# Side-chain swaps in a nanobody against an SbsA Ig-like domain-containing protein

The target is a bacterial SbsA Ig-like domain-containing protein.

Target sequence: MPQREVGRAVRASSCAADDPVRVLYLDPMDGATGVFRDALVVASLSHALDAASVTAEAFAVEDEEGTVPGRTVLSPDGRCVVWRAERLLAPGTAHRVTVAGLRDVRGRTVAPHRSRFVPCDLTYRDVFD

Starting nanobody, numbered sequentially rather than by an antibody scheme: QVQLVESGGGLVQAGGSLRLSCAASGATFSLKGMTWFRQAPGKEREFVAAVNFEKDKTTYLPSVKGRFTISRDNAKNTVYLQMSSLKPEDTAVYYCGGVSREPTDFGYPRMYWGQGTQVTVSS

All structures and binding outcomes here are computed rather than measured, and may be mistaken.

## p.Asn52His/p.Thr104Pro/p.Phe106Tyr/p.Tyr108Arg

When p.Asn52His/p.Thr104Pro/p.Phe106Tyr/p.Tyr108Arg is applied, binding is predicted to weaken, leaving the starting design as the incumbent. In that design, Asn52 of the binder's CDR2 hydrogen-bonds to the backbone of target Phe128. In its CDR3, Thr104 grazes target Leu40, Phe106 rests on target Val73, Ser75 and Val82, and Tyr108 meets target Leu40 and Arg84. The candidate cannot be placed reliably, though arginine may be ill suited to a greasy patch beside another positive charge.

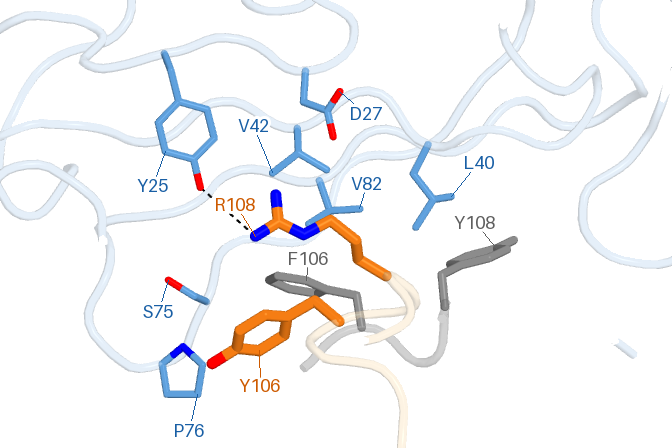
The p.Phe106Tyr/p.Tyr108Arg swaps, with old side chains gray, new ones orange, and target residues including Leu40, Ser75 and Val82 blue. The close-ups each come from a single predicted structure, whose polar contacts are dashed; the text counts only contacts that most of the models share.

## p.Asn52Ser/p.Pro109Glu

Here p.Asn52Ser/p.Pro109Glu raises predicted binding, and the candidate becomes the incumbent. Binder Ser52 keeps the hydrogen bond to the backbone of target Phe128 and also nestles against that residue, perhaps because a shorter side chain allows closer approach. In CDR3, Glu109 trades proline's contact with target Tyr124 for a glancing one with Leu40. The binder also shifts, so that its Arg110 hydrogen-bonds to and lies against target Tyr25, and its Met111 reaches target Phe36. Either swap could be responsible.

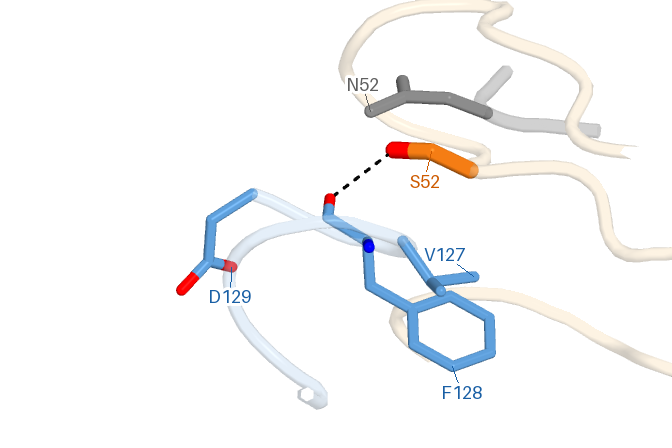
The p.Asn52Ser swap beside target Val127, Phe128 and Asp129.

## p.Val99Leu/p.Arg101Ile/p.Asp105Gly

The binder bearing p.Val99Leu/p.Arg101Ile/p.Asp105Gly is predicted to engage the target more tightly than the incumbent does, and replaces it. All three swaps lie in CDR3. Leu99 sits against target Tyr124 and Phe128, as valine did. Position 101 still lacks a lasting contact, and position 105 still skims target Pro76. Leucine may fill the space by the aromatic rings better, but the unchanged contacts leave the gain unexplained.

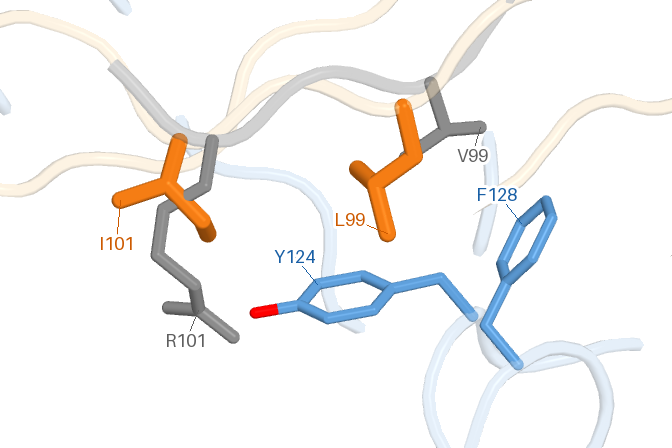
The p.Val99Leu/p.Arg101Ile swaps with target Tyr124 and Phe128.

## p.Thr35Phe/p.Ala50Met/p.Lys57Phe/p.Glu109Ile

The prediction makes p.Thr35Phe/p.Ala50Met/p.Lys57Phe/p.Glu109Ile a loser for binding by a wide margin. In the incumbent, Thr35 of CDR1 and Ala50 of CDR2 both touch target Phe128, while binder Lys57 hydrogen-bonds to the backbone of target Asp126 and binder Glu109 now does so to target Tyr124. No dependable complex emerges for the candidate. Plausibly, the bulkier residues crowd target Phe128, while the hydrophobic side chains at 57 and 109 cannot supply the hydrogen bonds.

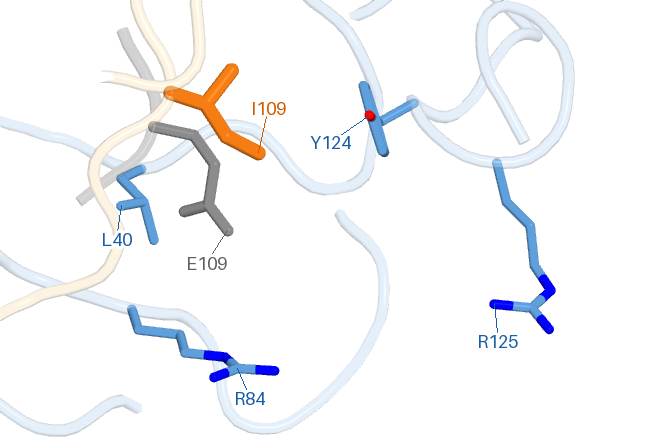
The p.Glu109Ile swap among target Leu40, Arg84, Tyr124 and Arg125.

## p.Lys55Arg/p.Phe106Gln/p.Tyr108Phe

With p.Lys55Arg/p.Phe106Gln/p.Tyr108Phe applied, binding is expected to weaken, so the incumbent stays. Binder Phe106 covers target Val73, Leu74, Ser75, Pro76 and Val82, whereas polar Gln106 hardly reaches Val73. Without its hydroxyl, the binder's ring at 108 keeps target Val82 but exchanges Val42 and Cys80 for Leu40 and Val73. The lost hydrophobic cover probably outweighs a gain in CDR2, where Arg55 leans on target Asp129 and hydrogen-bonds to its backbone.

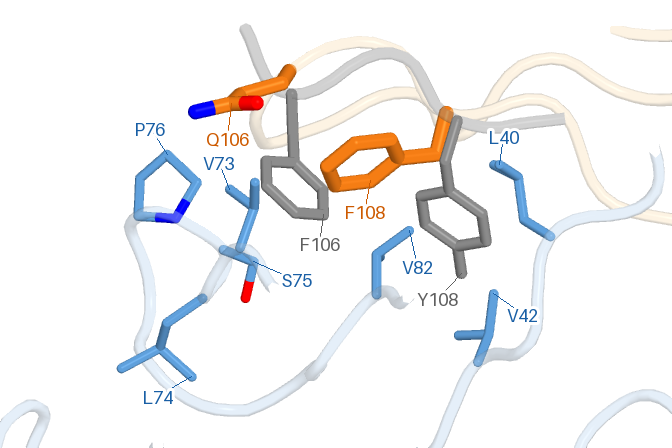
The p.Phe106Gln/p.Tyr108Phe swaps with target Leu40, Val42, Val73, Pro76 and Val82.

## p.Gly33Asn/p.Leu99Glu/p.Tyr108Val/p.Glu109Asp

Here p.Gly33Asn/p.Leu99Glu/p.Tyr108Val/p.Glu109Asp sharply lowers computed binding and is set aside. The candidate's placement is uncertain, so only the old contacts offer clues. Binder Glu99 puts a charge where leucine meets target Tyr124 and Phe128, and Asn33 adds bulk where CDR1 brushes that same phenylalanine. Binder Val108 may be too short to span target Val42, Cys80 and Val82, and Asp109 too short to hydrogen-bond to target Tyr124.

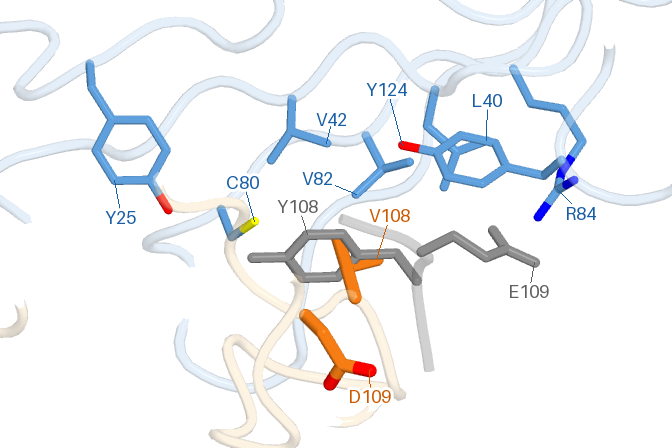
The p.Tyr108Val/p.Glu109Asp swaps near target Val42, Cys80, Val82 and Tyr124.

## p.Ser52Asn/p.Phe53Tyr/p.Thr58Ile/p.Glu109Pro

The binder bearing p.Ser52Asn/p.Phe53Tyr/p.Thr58Ile/p.Glu109Pro is modelled as holding the target less tightly than the incumbent does. Binder Asn52 retains the hydrogen bond to target Phe128 but loses serine's packing. Binder Pro109 touches target Leu40 and Tyr124 without glutamate's hydrogen bond, and CDR2 positions 53 and 58 remain off the interface. Despite some new contacts elsewhere, binder Lys57 also loses its bond to target Asp126. The result fits the earlier gain from Ser52 and Glu109 without separating them.

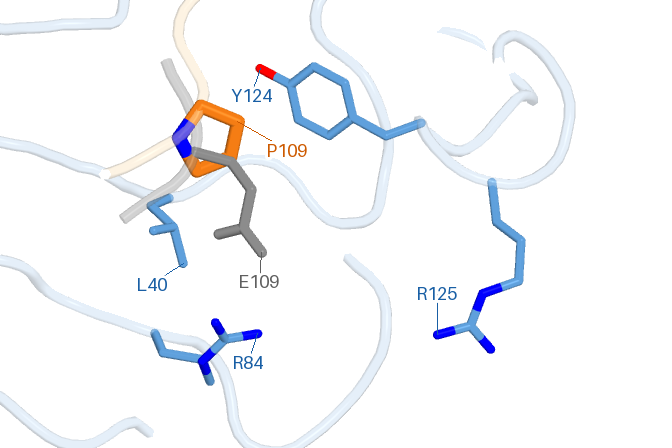
The p.Glu109Pro swap among target Leu40, Arg84, Tyr124 and Arg125.

## p.Glu54Arg/p.Lys55Ser/p.Thr58Leu/p.Phe106Ile

The p.Glu54Arg/p.Lys55Ser/p.Thr58Leu/p.Phe106Ile candidate counts as a predicted winner for binding and becomes the incumbent. Binder Ile106 keeps target Val73, Ser75 and Val82 while releasing Leu74 and Pro76, so a ring seems unnecessary there. In CDR2, positions 54 and 58 have no stable partner before or after, and Ser55, like lysine, only grazes target Asp129. Framework Arg45 gains packing against target Thr33, while framework Phe47 leaves target Val127. These contacts do not clearly explain the improvement.

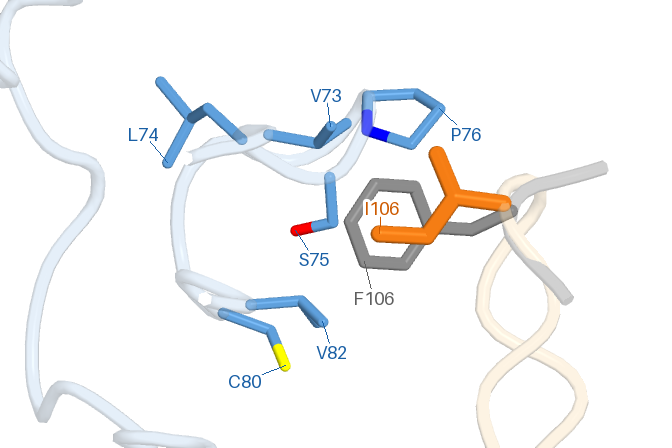
The p.Phe106Ile swap with target Val73, Leu74, Ser75, Pro76 and Val82.

## p.Lys32His/p.Thr35Val/p.Leu99Trp/p.Tyr108Ile

When p.Lys32His/p.Thr35Val/p.Leu99Trp/p.Tyr108Ile is introduced, predicted binding weakens and the incumbent stands. In CDR1, His32 forfeits lysine's salt bridge with target Asp129, and Val35 meets target Phe128 more faintly than threonine does. In CDR3, Trp99 keeps leucine's partners, while Ile108 retains target Cys80 and Val82 but loses Val42. New contacts, including a hydrogen bond from binder Thr59 to the backbone of target Val127, apparently fail to compensate.

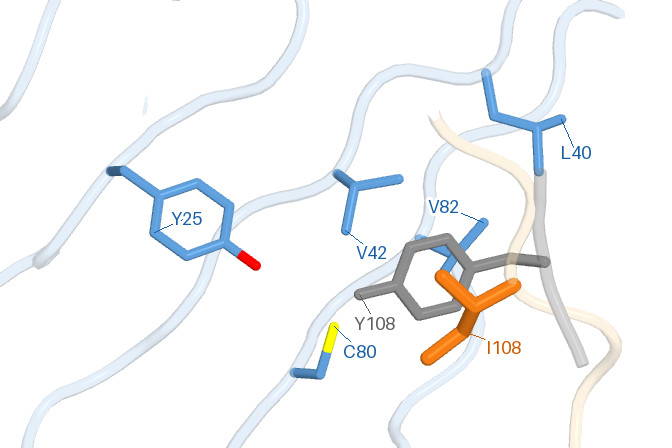
The p.Tyr108Ile swap with target Tyr25, Leu40, Val42, Cys80 and Val82.

## p.Lys32Gly/p.Leu99Met/p.Tyr108Gln

Here p.Lys32Gly/p.Leu99Met/p.Tyr108Gln lowers modelled binding and is not kept. Binder Gly32 cannot form the salt bridge to target Asp129, and binder Gln108 holds target Val42 and Val82 but drops Cys80. Binder Met99 still lies against target Tyr124 and Phe128. As in the previous candidate, the salt bridge and the ring at 108 disappear together, so either may underlie the decline.

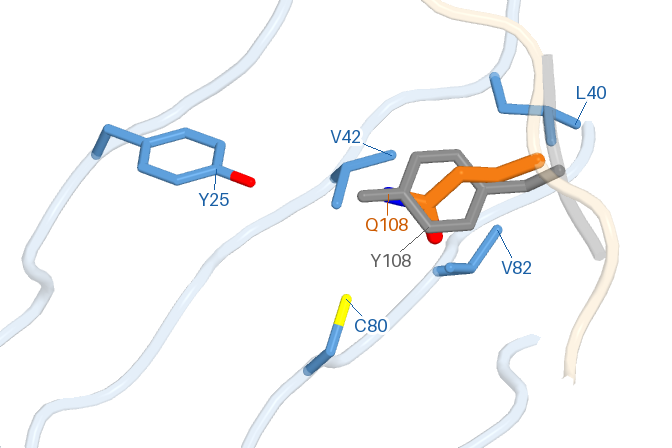
The p.Tyr108Gln swap with target Tyr25, Leu40, Val42, Cys80 and Val82.

## p.Val51Pro/p.Ser52Tyr/p.Lys57His/p.Ile106Leu

The binder bearing p.Val51Pro/p.Ser52Tyr/p.Lys57His/p.Ile106Leu is predicted to engage the target far less tightly than the incumbent does. No trustworthy bound arrangement is found. Proline may distort CDR2 where Val51 skims target Phe128, and tyrosine may not fit where Ser52 bonds to that residue. Binder His57 may fall short of lysine's partner, target Asp126. The milder swap at 106, facing target Val73, Ser75 and Val82, cannot be judged separately.

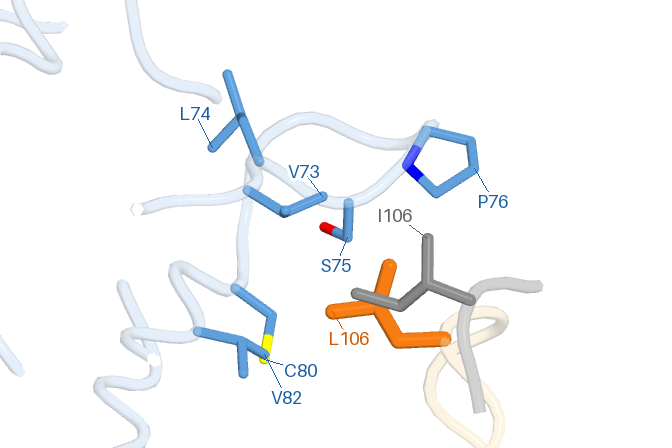
The p.Ile106Leu swap near target Val73, Ser75 and Val82.

## p.Ser100Ala/p.Pro103Asn

The prediction makes p.Ser100Ala/p.Pro103Asn a winner for binding, and both swaps are carried forward. Neither CDR3 position contacts the target consistently, before or after. An effect on the loop's shape or flexibility is possible, but the contacts offer no explanation.

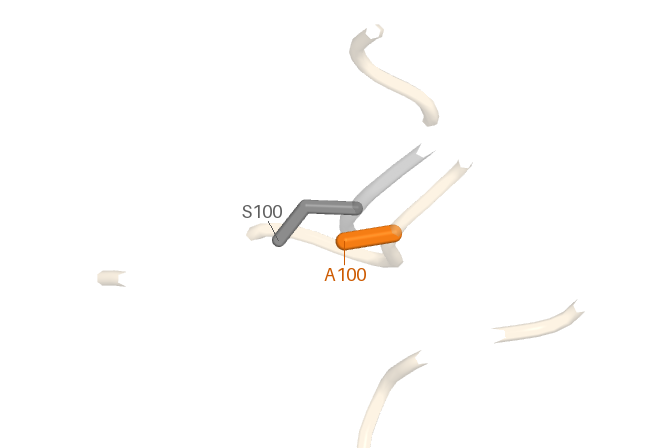
The p.Ser100Ala swap, with no target residue near enough to draw.

## p.Gly33Leu/p.Ser52Asn

When p.Gly33Leu/p.Ser52Asn is applied, binding is expected to weaken greatly, and the incumbent remains. Binder Leu33 presses on target Phe128, which glycine only brushes, but Asn52 loses serine's hydrogen bond and packing there. Binder Thr35 also parts from target Phe128, binder Lys32 from target Asp129, and framework Glu44 from target Thr33. Since asparagine makes the hydrogen bond in earlier designs with Gly33, leucine may be displacing the target's C-terminal end.

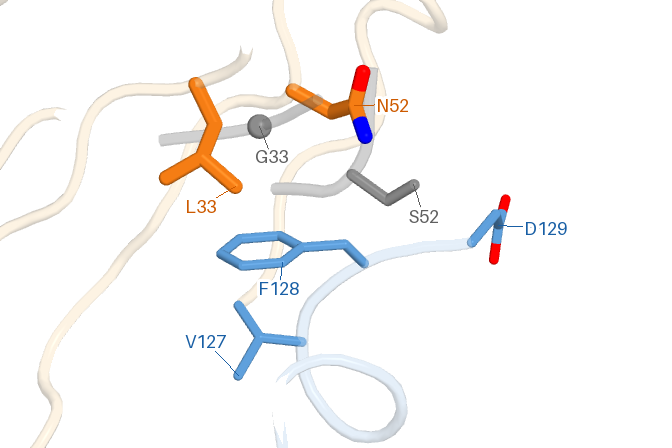
The p.Gly33Leu/p.Ser52Asn swaps beside target Val127, Phe128 and Asp129.

## p.Phe29Ser/p.Lys32Ile/p.Asn103Asp/p.Gly107Thr

Here p.Phe29Ser/p.Lys32Ile/p.Asn103Asp/p.Gly107Thr keeps predicted binding roughly steady and does not displace the incumbent. Binder Ile32 gives up the salt bridge with target Asp129 and merely grazes Phe128, but binder Arg54 now pairs with that aspartate. This replacement may explain why losing lysine is tolerated here. Position 29 in CDR1 and positions 103 and 107 in CDR3 remain without lasting contacts.

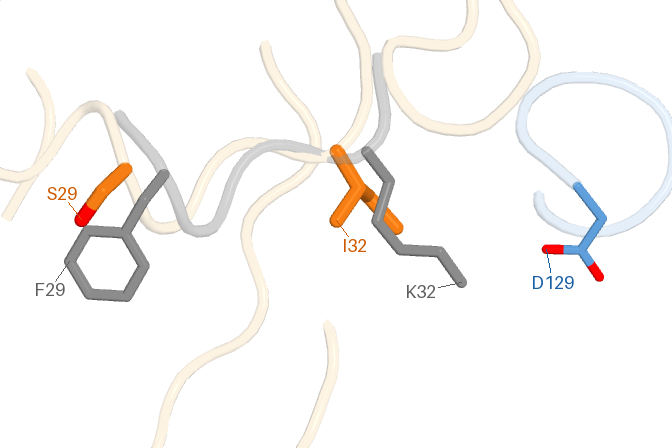
The p.Phe29Ser/p.Lys32Ile swaps with target Asp129.

## p.Thr35Leu/p.Gly105Ala/p.Glu109Lys/p.Arg110Thr

The binder bearing p.Thr35Leu/p.Gly105Ala/p.Glu109Lys/p.Arg110Thr is computed to hold the target far less tightly than the incumbent does. Its position shifts: Thr110 hydrogen-bonds to target Arg8 in place of arginine's partner Tyr25, and Leu35 reaches target Phe36 as well as Phe128. Binder Ala105 loses a faint contact with target Pro76, and position 109 stays marginal. Binder Glu102 gains a salt bridge with target Arg8, but binder Lys32, Phe37 and Tyr108 lose target Asp129, Phe36 and Leu40, respectively. The rearrangement appears to cost more than it recovers.

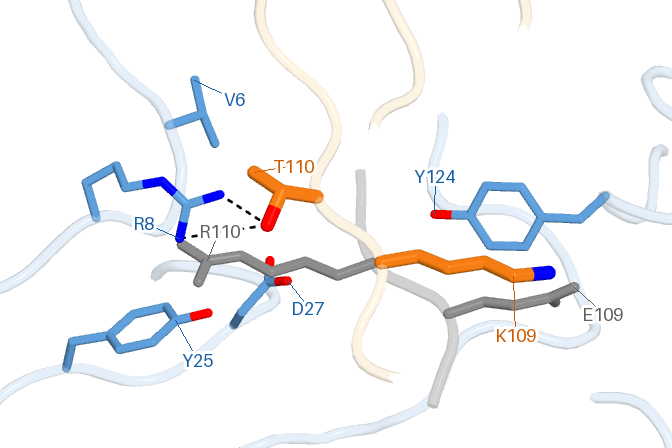
The p.Glu109Lys/p.Arg110Thr swaps with target Arg8, Tyr25, Asp27 and Tyr124.

## The final design and the target's preferences

The best design is the candidate that adds p.Ser100Ala/p.Pro103Asn, and its predicted binding far exceeds that of the start. It also carries p.Asn52Ser/p.Pro109Glu, p.Val99Leu/p.Arg101Ile/p.Asp105Gly and p.Glu54Arg/p.Lys55Ser/p.Thr58Leu/p.Phe106Ile, and its interface is modelled with confidence.

Final sequence: QVQLVESGGGLVQAGGSLRLSCAASGATFSLKGMTWFRQAPGKEREFVAAVSFRSDKLTYLPSVKGRFTISRDNAKNTVYLQMSSLKPEDTAVYYCGGLAIENTGIGYERMYWGQGTQVTVSS

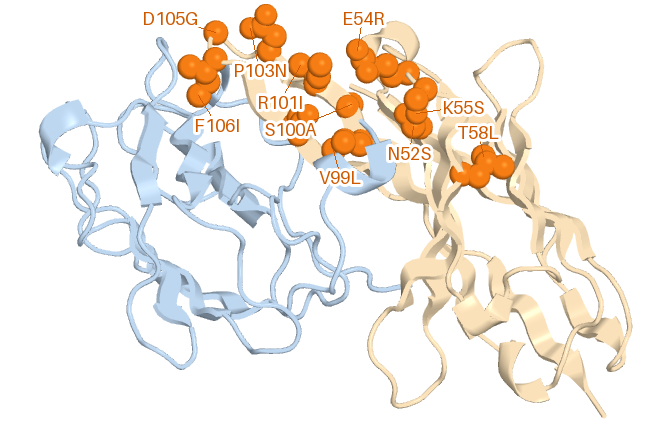
The final complex, with the target pale blue, the binder pale orange, and side chains that differ from the start as orange spheres.

Because every candidate combines swaps, preferences at single positions are inferences. Around target Phe128, the predictions favor small binder residues (Gly33, Thr35, Ala50 and Ser52), with hydrophobic Leu99 and Met111 against neighboring target Tyr124. They favor a positive partner for target Asp129, normally binder Lys32, and long hydrogen-bond donors, Lys57 and Arg110, for the target's Asp126 backbone and Tyr25.

Around target Val82, they favor a hydrophobic residue such as isoleucine at binder position 106, and tyrosine at 108, which also covers target Leu40, Val42 and Cys80. The binder's unswapped framework residues Phe37, Glu44, Arg45 and Phe47 complete the interface at target Thr33, Gly34, Phe36 and Leu122.

The predictions disfavor added bulk around target Phe128, leaving target Asp129 unpaired, a charge at binder position 99, a polar residue at 106, and replacement of Tyr108.